The binder covered a mixed surface on the polymerase beta nucleotidyltransferase domain-containing protein of Salinivibrio: a helix bearing aliphatic and acidic side chains, strands carrying aspartates, and a largely polar loop. The binder itself was a helical miniprotein of 86 residues.

Target sequence: MGLKPHQYQLIHDFVFSYPKVRYAWVFGSRATGSFRDNSDIDILIEGDTLTLNDVAIIQDQLEQSTLPYTVDIVIKNQVQSSELIKRIKEEAKQVK

Starting binder: SKRRLIRRAARAFRLQRLQGGPEAVGEPVDVSRLDPSKLSPGNARRLDRLLRKFFRAPDLASRSRAFSALRRFLKRIIDNPAAAAQ

A model of the two together, with the target as the first chain:
């Protein structure tokens, strides 16, 4: 993912360990290794009771942290884009 | 700051496209064309309110409605620099 250990720990603590998140994947350039220094971090999460309010809570925590990157969080069962479904199948790497 | 609002607007467009594809975004709006120096305090407050409604929407239908309002506002002020200053 191109992150320092403490930066990865922030994502782990606020996103992957969020109580309602059962599974998580990284996709996009950080999953394929094609990222640049300022690349976004694209994360897919899955959990039966996840809502967009949960994403808002996680985003607020990340914004208050020392993480300098934008994290885009998408709930798996809310994906409607065939383009994103294809990208997930081809490049997503499960991390939880 | 006005630059932060513009970055959040670009993020909103990226997120909407990721989730719903090109159809969910509608007519393209190039957020990079918005000059922060020409965004009046009133329009900056309006942009902030629209962004909060988008990012805090409780469900996909509410988020899509908030996105449509955000897109219409941004298109208006980007296509009409005088409107951005009002």
């Amino acid at each position: 993912m191109g992150l320092k250990p403490h930066q990865y720990q922030l994502i782990h603590d606020f996103v992957f360990s969020y109580p309602k998140v059962r599974y998580a994947w990284v996709f996009g350039s950080r999953a394929t290794g094609s990222f640049r220094d300022n690349s976004d971090i694209d994360i897919l999460i899955e959990g039966d009771t996840l809502t967009l309010n949960d994403v808002a809570i996680i985003q607020d925590q990340l914004e208050q942290s020392t993480l300098p990157y934008t994290v885009d969080i998408v709930i798996k069962n809310q994906v409607q884009s065939s383009e994103l479904i294809k990208r997930i199948k081809e490049e997503a790497k499960q991390v939880k | 700051s006005k630059r932060r609002l513009i970055r959040r607007a670009a993020r909103a467009f990226r997120l909407q496209r990721l989730q719903g594809g090109p159809e969910a975004v509608g007519e393209p709006v190039d957020v990079s064309r918005l000059d922060p120096s020409k965004l009046s305090p009133g329009n900056a407050r309006r942009l902030d309110r629209l962004l909060r409604k988008f990012f805090r929407a409780p469900d996909l239908a509410s988020r899509s409605r908030a996105f449509s309002a955000l897109r219409r506002f941004l298109k208006r002020i980007i296509d009409n620099p005088a409107a951005a200053a009002q």

All structures and binding effects described here were model predictions, and experiments might show otherwise.

At the start, the binder's first helix supplied most of the interface. Its Arg11, Arg14 and Arg17 formed salt bridges with target carboxylates, Leu18 rested on target Leu84, and the backbone of Gln19 bonded to that of target Gln80 and Ser81. From the third helix, Leu60 and Arg63 lay against target Gln78 and Leu52, respectively.

The first candidate, Arg14Asn, was predicted to bind about as well as the starting design. Salt bridges to target Asp40 and Asp72 gave way to a hydrogen bond to Asp72, while binder Leu15 settled against the same aspartate, perhaps in compensation. The substitution was not kept.

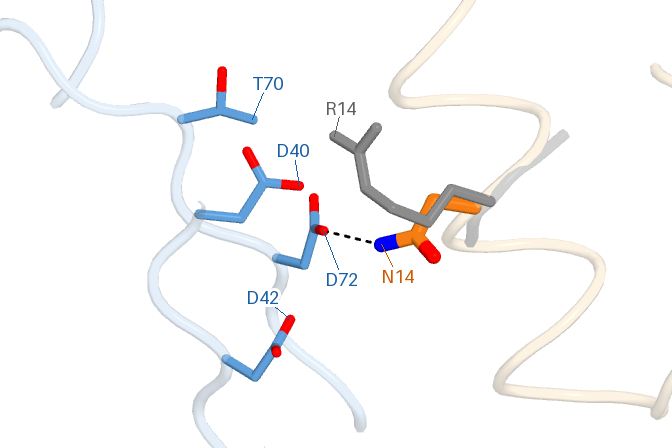
Arg14Asn near target Asp40, Asp42 and Asp72, with the old side chain gray, the new one orange and target residues blue. These views use one predicted model apiece and draw its polar contacts as dashes; the text counts only contacts that most of the models share.

Given Gly21Ser and Pro22Tyr, the model expected diminished binding. In this binder loop, Gly21 had only grazed target Ser81, and Pro22 had made no lasting contact. The candidate could not be placed reliably, so contacts offered no explanation, although replacing glycine and proline may have disturbed the loop's shape.

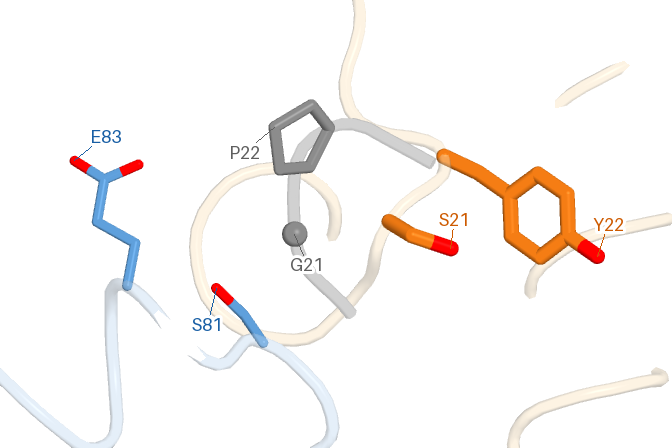
Gly21Ser and Pro22Tyr with target Ser81 and Glu83.

The candidate pairing Gly20Val with Asn43Arg brought no predicted gain or loss. At the end of the first helix, valine brushed target Gln80 and Ser81 as glycine had, and position 43 in the second helix remained unengaged.

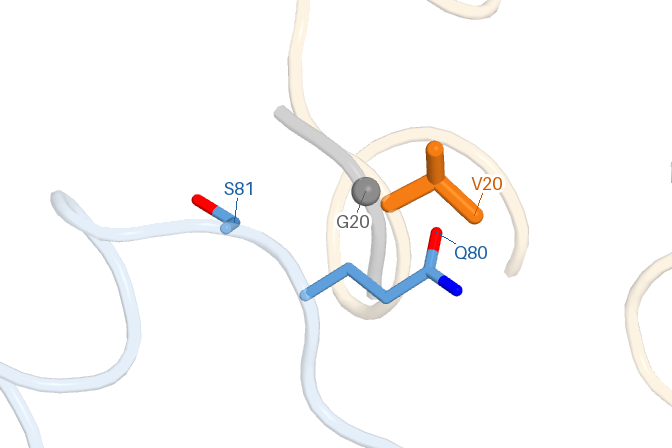
Gly20Val beside target Gln80 and Ser81.

The computed effect of Gly20Val alone was also neutral. Its own contacts stayed marginal, and the salt bridge from binder Arg17 to target Glu83 disappeared without evident cost.

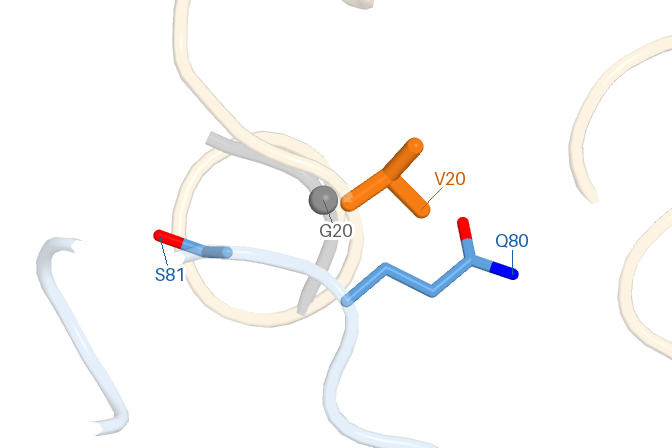
Gly20Val with target Gln80 and Ser81.

On the next prediction, Pro22His made binding no different. Neither loop residue held on to the target. Elsewhere, binder Arg14 came to lie against target Asp40, and the Arg17 bridge lapsed again.

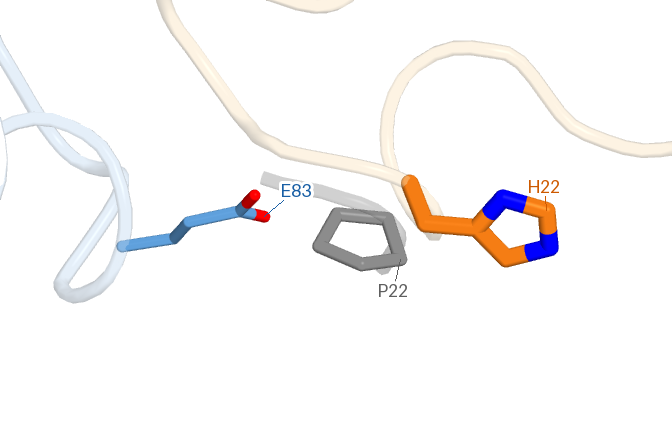
Pro22His with target Glu83.

Per the model, Arg17His probably did not alter affinity. Histidine gave up the bridge to target Glu83 and found no steady partner, while binder Leu15 gained contact with target Asp72. The bridge thus appeared dispensable, as ion pairs often are when water competes for both charges.

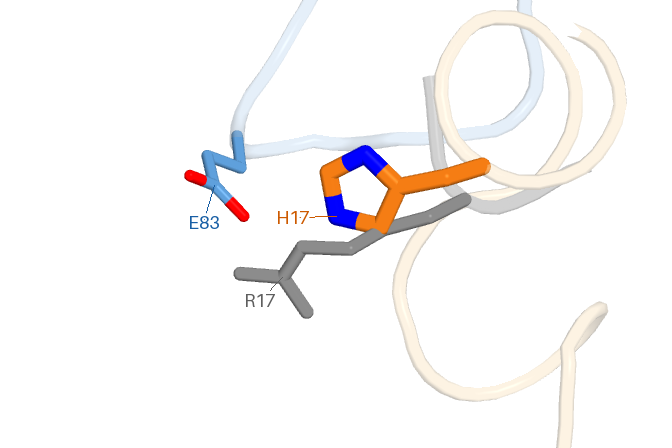
Arg17His with target Glu83.

The Asp59Glu candidate was expected to match the best design so far. Lengthening this acidic loop residue preserved both its charge and its glancing contact with target Leu52.

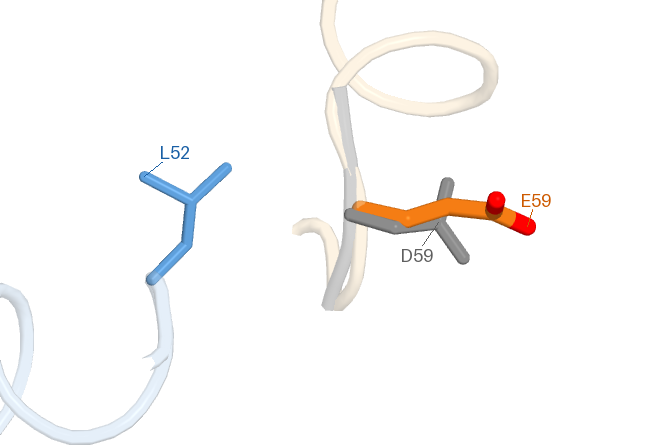
Asp59Glu near target Leu52.

With Ala57Ser and Ser68Arg, the model expected roughly unaltered binding, though an uncertain binding geometry left this in doubt. Ala57, in a loop, had skimmed target Leu52, and Ser68 in the third helix had lacked a stable partner. No contacts could be assigned to their replacements.

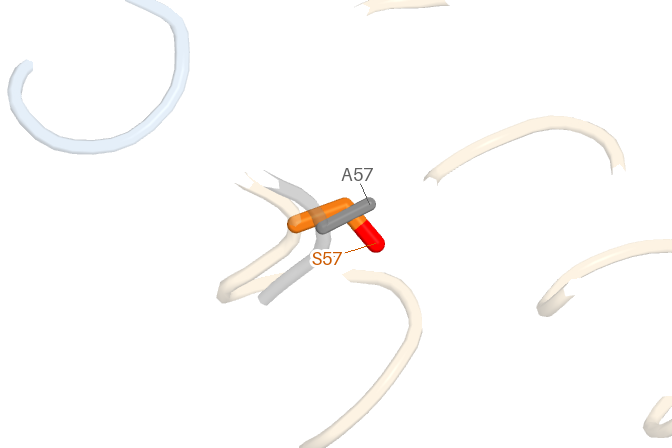
Ala57Ser, with no target residue close enough to be drawn.

The candidate carrying Leu18Lys and Arg63Glu was dropped, being predicted to bind worse. It replaced side chains that had rested on target Leu84 and Leu52, and no dependable arrangement emerged. Reversing a positive charge against an acid-rich target may have hurt, but the two substitutions could not be judged separately.

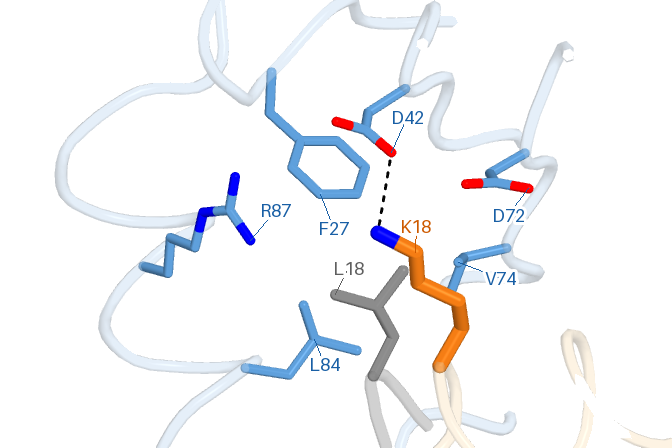
Leu18Lys among target Asp42, Asp72, Val74 and Leu84.

Judged against the best design so far, still the starting sequence, the predicted effect of Ile6Leu with Gly20Val was neutral. Position 6 in the first helix made no persistent contact in either form. Val20 again skirted target Gln80 and Ser81, and binder Arg17 lost its bridge.

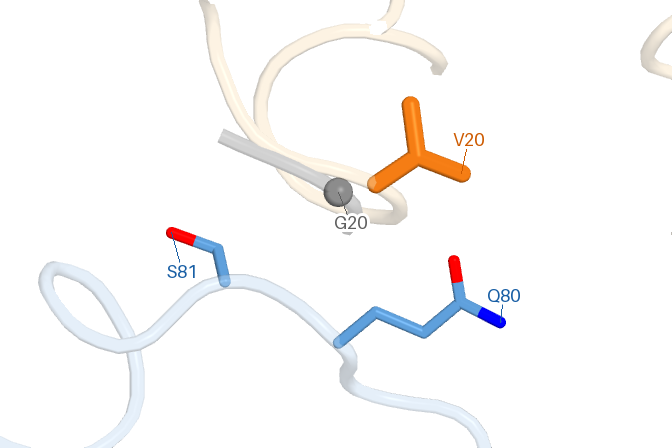
Gly20Val next to target Gln80 and Ser81.

Leu18Arg with Ser64Arg made predicted binding far stronger, and both were carried forward. Where leucine had met target Leu84, Arg18 lay against target Asp72 and formed a salt bridge with it. In the third helix, Arg64 reached target Gln80, which serine had not engaged.

The binder also shifted. Its Arg11 left target Thr70 for Ala56 and a salt bridge with Asp60, its Gln19 met target Leu52, and its Arg14 and Arg17 lost their bridges to target Asp72 and Glu83. Arginine's reach and charge plausibly suited the acidic strands, but the gain could be credited only to the pair.

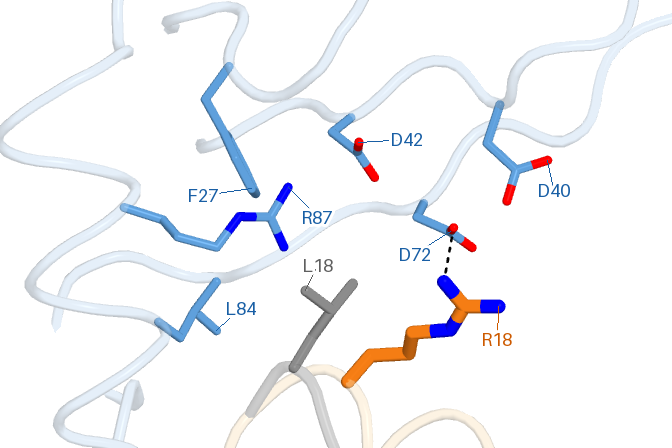
Leu18Arg among target Asp40, Asp42, Asp72 and Leu84.

According to the model, Phe54His with Leu60Asp probably lowered affinity greatly. Phe54 in the second helix had covered target Leu52, and Leu60 had by then been leaning on target Gln80. The candidate had no trustworthy placement; exchanging nonpolar side chains for polar ones was a plausible cause, with either or both responsible.

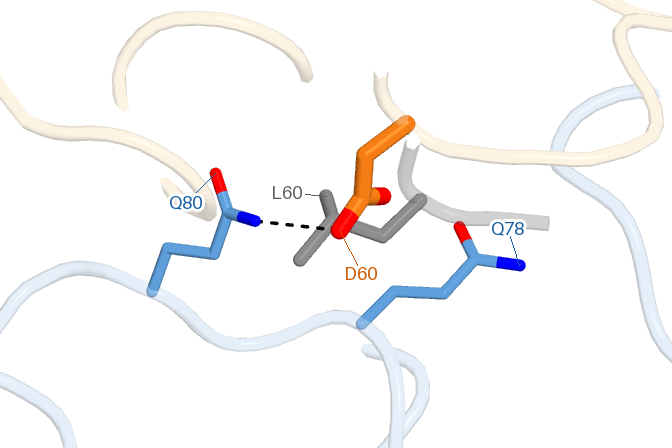
Leu60Asp with target Gln78 and Gln80.

The candidate with Leu15Phe and Arg63His was expected to bind less tightly than the best design so far. In the first helix, phenylalanine extended leucine's contact with target Leu52 to Val55 and Gln59. His63 stayed on Leu52 but lacked arginine's hydrogen bonds to target Gln78 and Gln80, and binder Gln19 lost both its Leu52 contact and its bond to the backbone of target Ile73. The added packing apparently did not repay these losses.

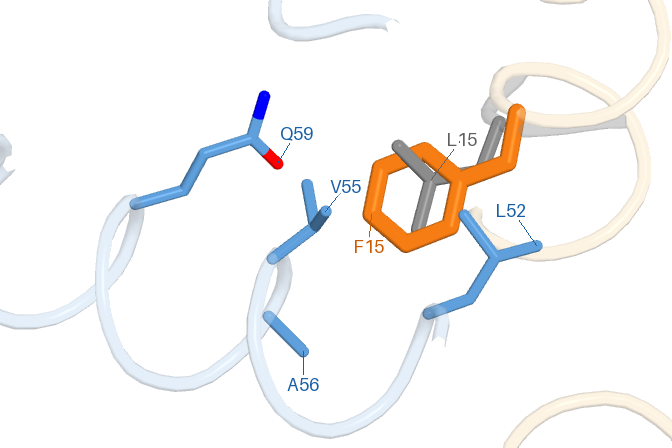
Leu15Phe facing target Leu52, Val55, Ala56 and Gln59.

Given Leu60Arg, the model expected essentially unchanged binding. Arginine retained the contact with target Gln80, added one with Gln78 and hydrogen bonded to the backbone of Val79. Why these additions brought no benefit was unclear, and leucine stayed.

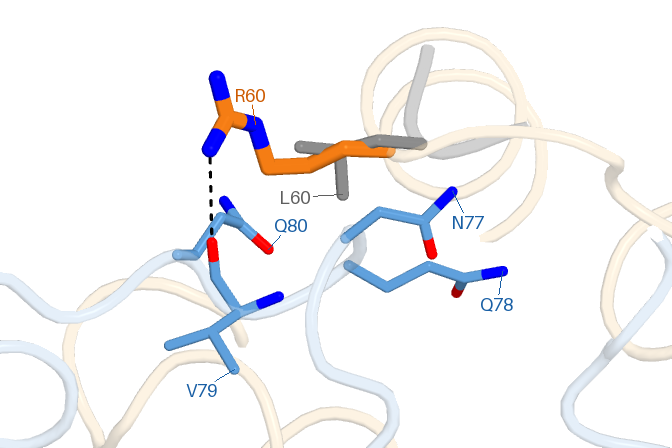
Leu60Arg beside target Gln78, Val79 and Gln80.

The Gln19Leu candidate was kept, with far better predicted binding. Glutamine had touched target Leu52 and Val74 and hydrogen bonded to the backbone of Ile73 and Ile75. Leucine forfeited those bonds and nestled against target Leu52, Gln78 and Val79, while its backbone bonded to Ser81 as well as Gln80. A nonpolar side chain probably suited this partly aliphatic site, since an amide must shed water to enter it.

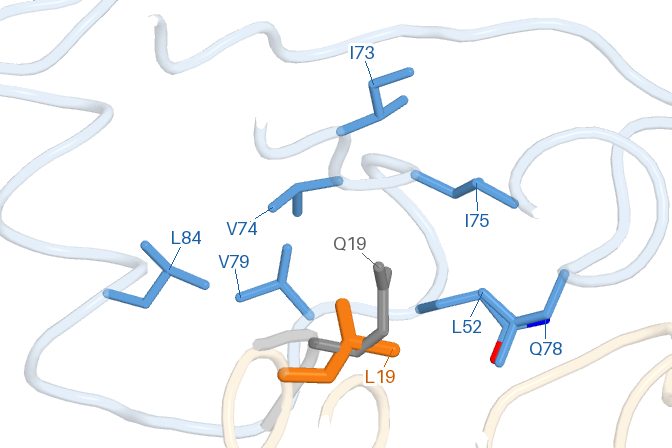
Gln19Leu among target Leu52, Val74, Gln78 and Val79.

The computed effect of Arg18Val, against the new best design so far, was a large reduction in binding. In that design Arg18 paired with target Asp42, despite the nearby positive charge of target Arg87. Valine lost the bridge and scarcely reached target Asp72, Val74 and Leu84. Binder Leu15 moved from target Leu52 to Val55, and binder Phe55 lost its backbone bond to target Thr51. A restored bridge from binder Arg14 to Asp72 did not compensate, suggesting that length and charge mattered at position 18 itself.

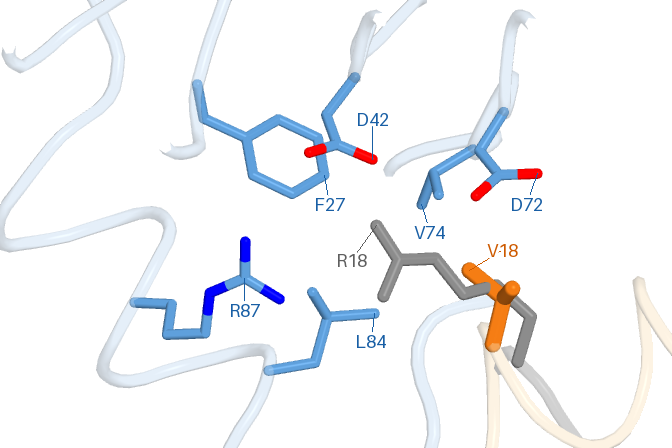
Arg18Val among target Asp42, Asp72, Val74, Leu84 and Arg87.

Arg18Tyr with Phe55Met made predicted binding far weaker. Tyrosine lay on target Asp72 and Val74 but offered Asp42 a hydrogen bond in place of a salt bridge. In the second helix, methionine kept the backbone bonds to target Leu52 and Asn53 and the packing on Leu52, but lost the bond to Thr51 and the packing on Asn53 and Ala56. Binder Arg11 also let go of target Ala56, Gln59 and Asp60. Either substitution could have contributed.

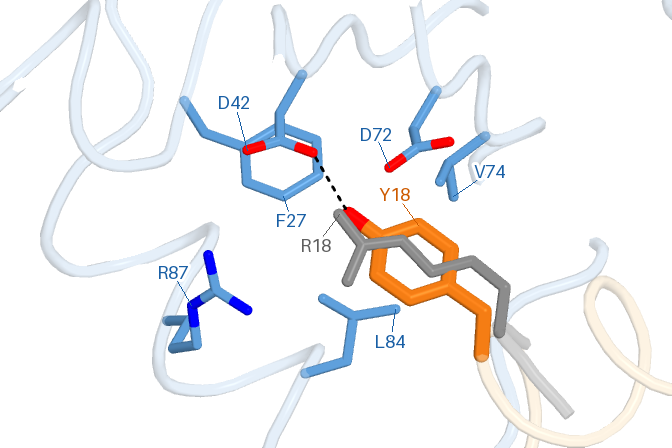
Arg18Tyr among target Asp42, Asp72 and Val74.

The best design overall carried Leu18Arg, Gln19Leu and Ser64Arg. It was predicted to bind far better than the start, through a confidently modelled interface.

Final binder: SKRRLIRRAARAFRLQRRLGGPEAVGEPVDVSRLDPSKLSPGNARRLDRLLRKFFRAPDLASRRRAFSALRRFLKRIIDNPAAAAQ

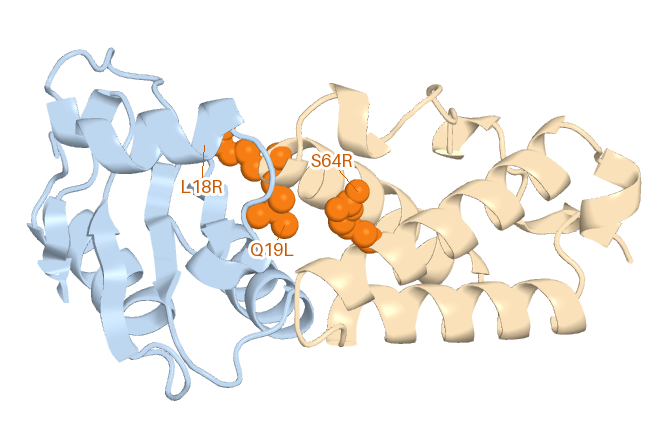
The final complex, with the target pale blue, the binder pale orange and side chains that differ from the start as orange spheres.

The predictions favored a binder that met the target's acids with long cationic side chains: Arg18 at target Asp42, and Arg11, never itself varied, at target Asp60 and Glu63. They also favored enclosing target Leu52 with the binder's nonpolar Leu15, Leu19, Phe54 and Phe55, joined by Arg63, which hydrogen bonded to target Gln78. Backbone bonds from binder positions 19, 55 and 57 completed the fit. Single substitutions gave the clearest support to arginine at 18 and leucine at 19; position 60 accepted leucine or arginine, and the separate value of Arg64 remained unknown.

The predictions argued against a short nonpolar residue at 18 and, less certainly because the changes came in pairs, against replacing Phe54, Phe55 or Arg63, enlarging Leu15, placing an acid at 60 or altering Gly21 and Pro22 together. Other substitutions at the rim, at binder positions 17, 20 and 59, offered no predicted advantage.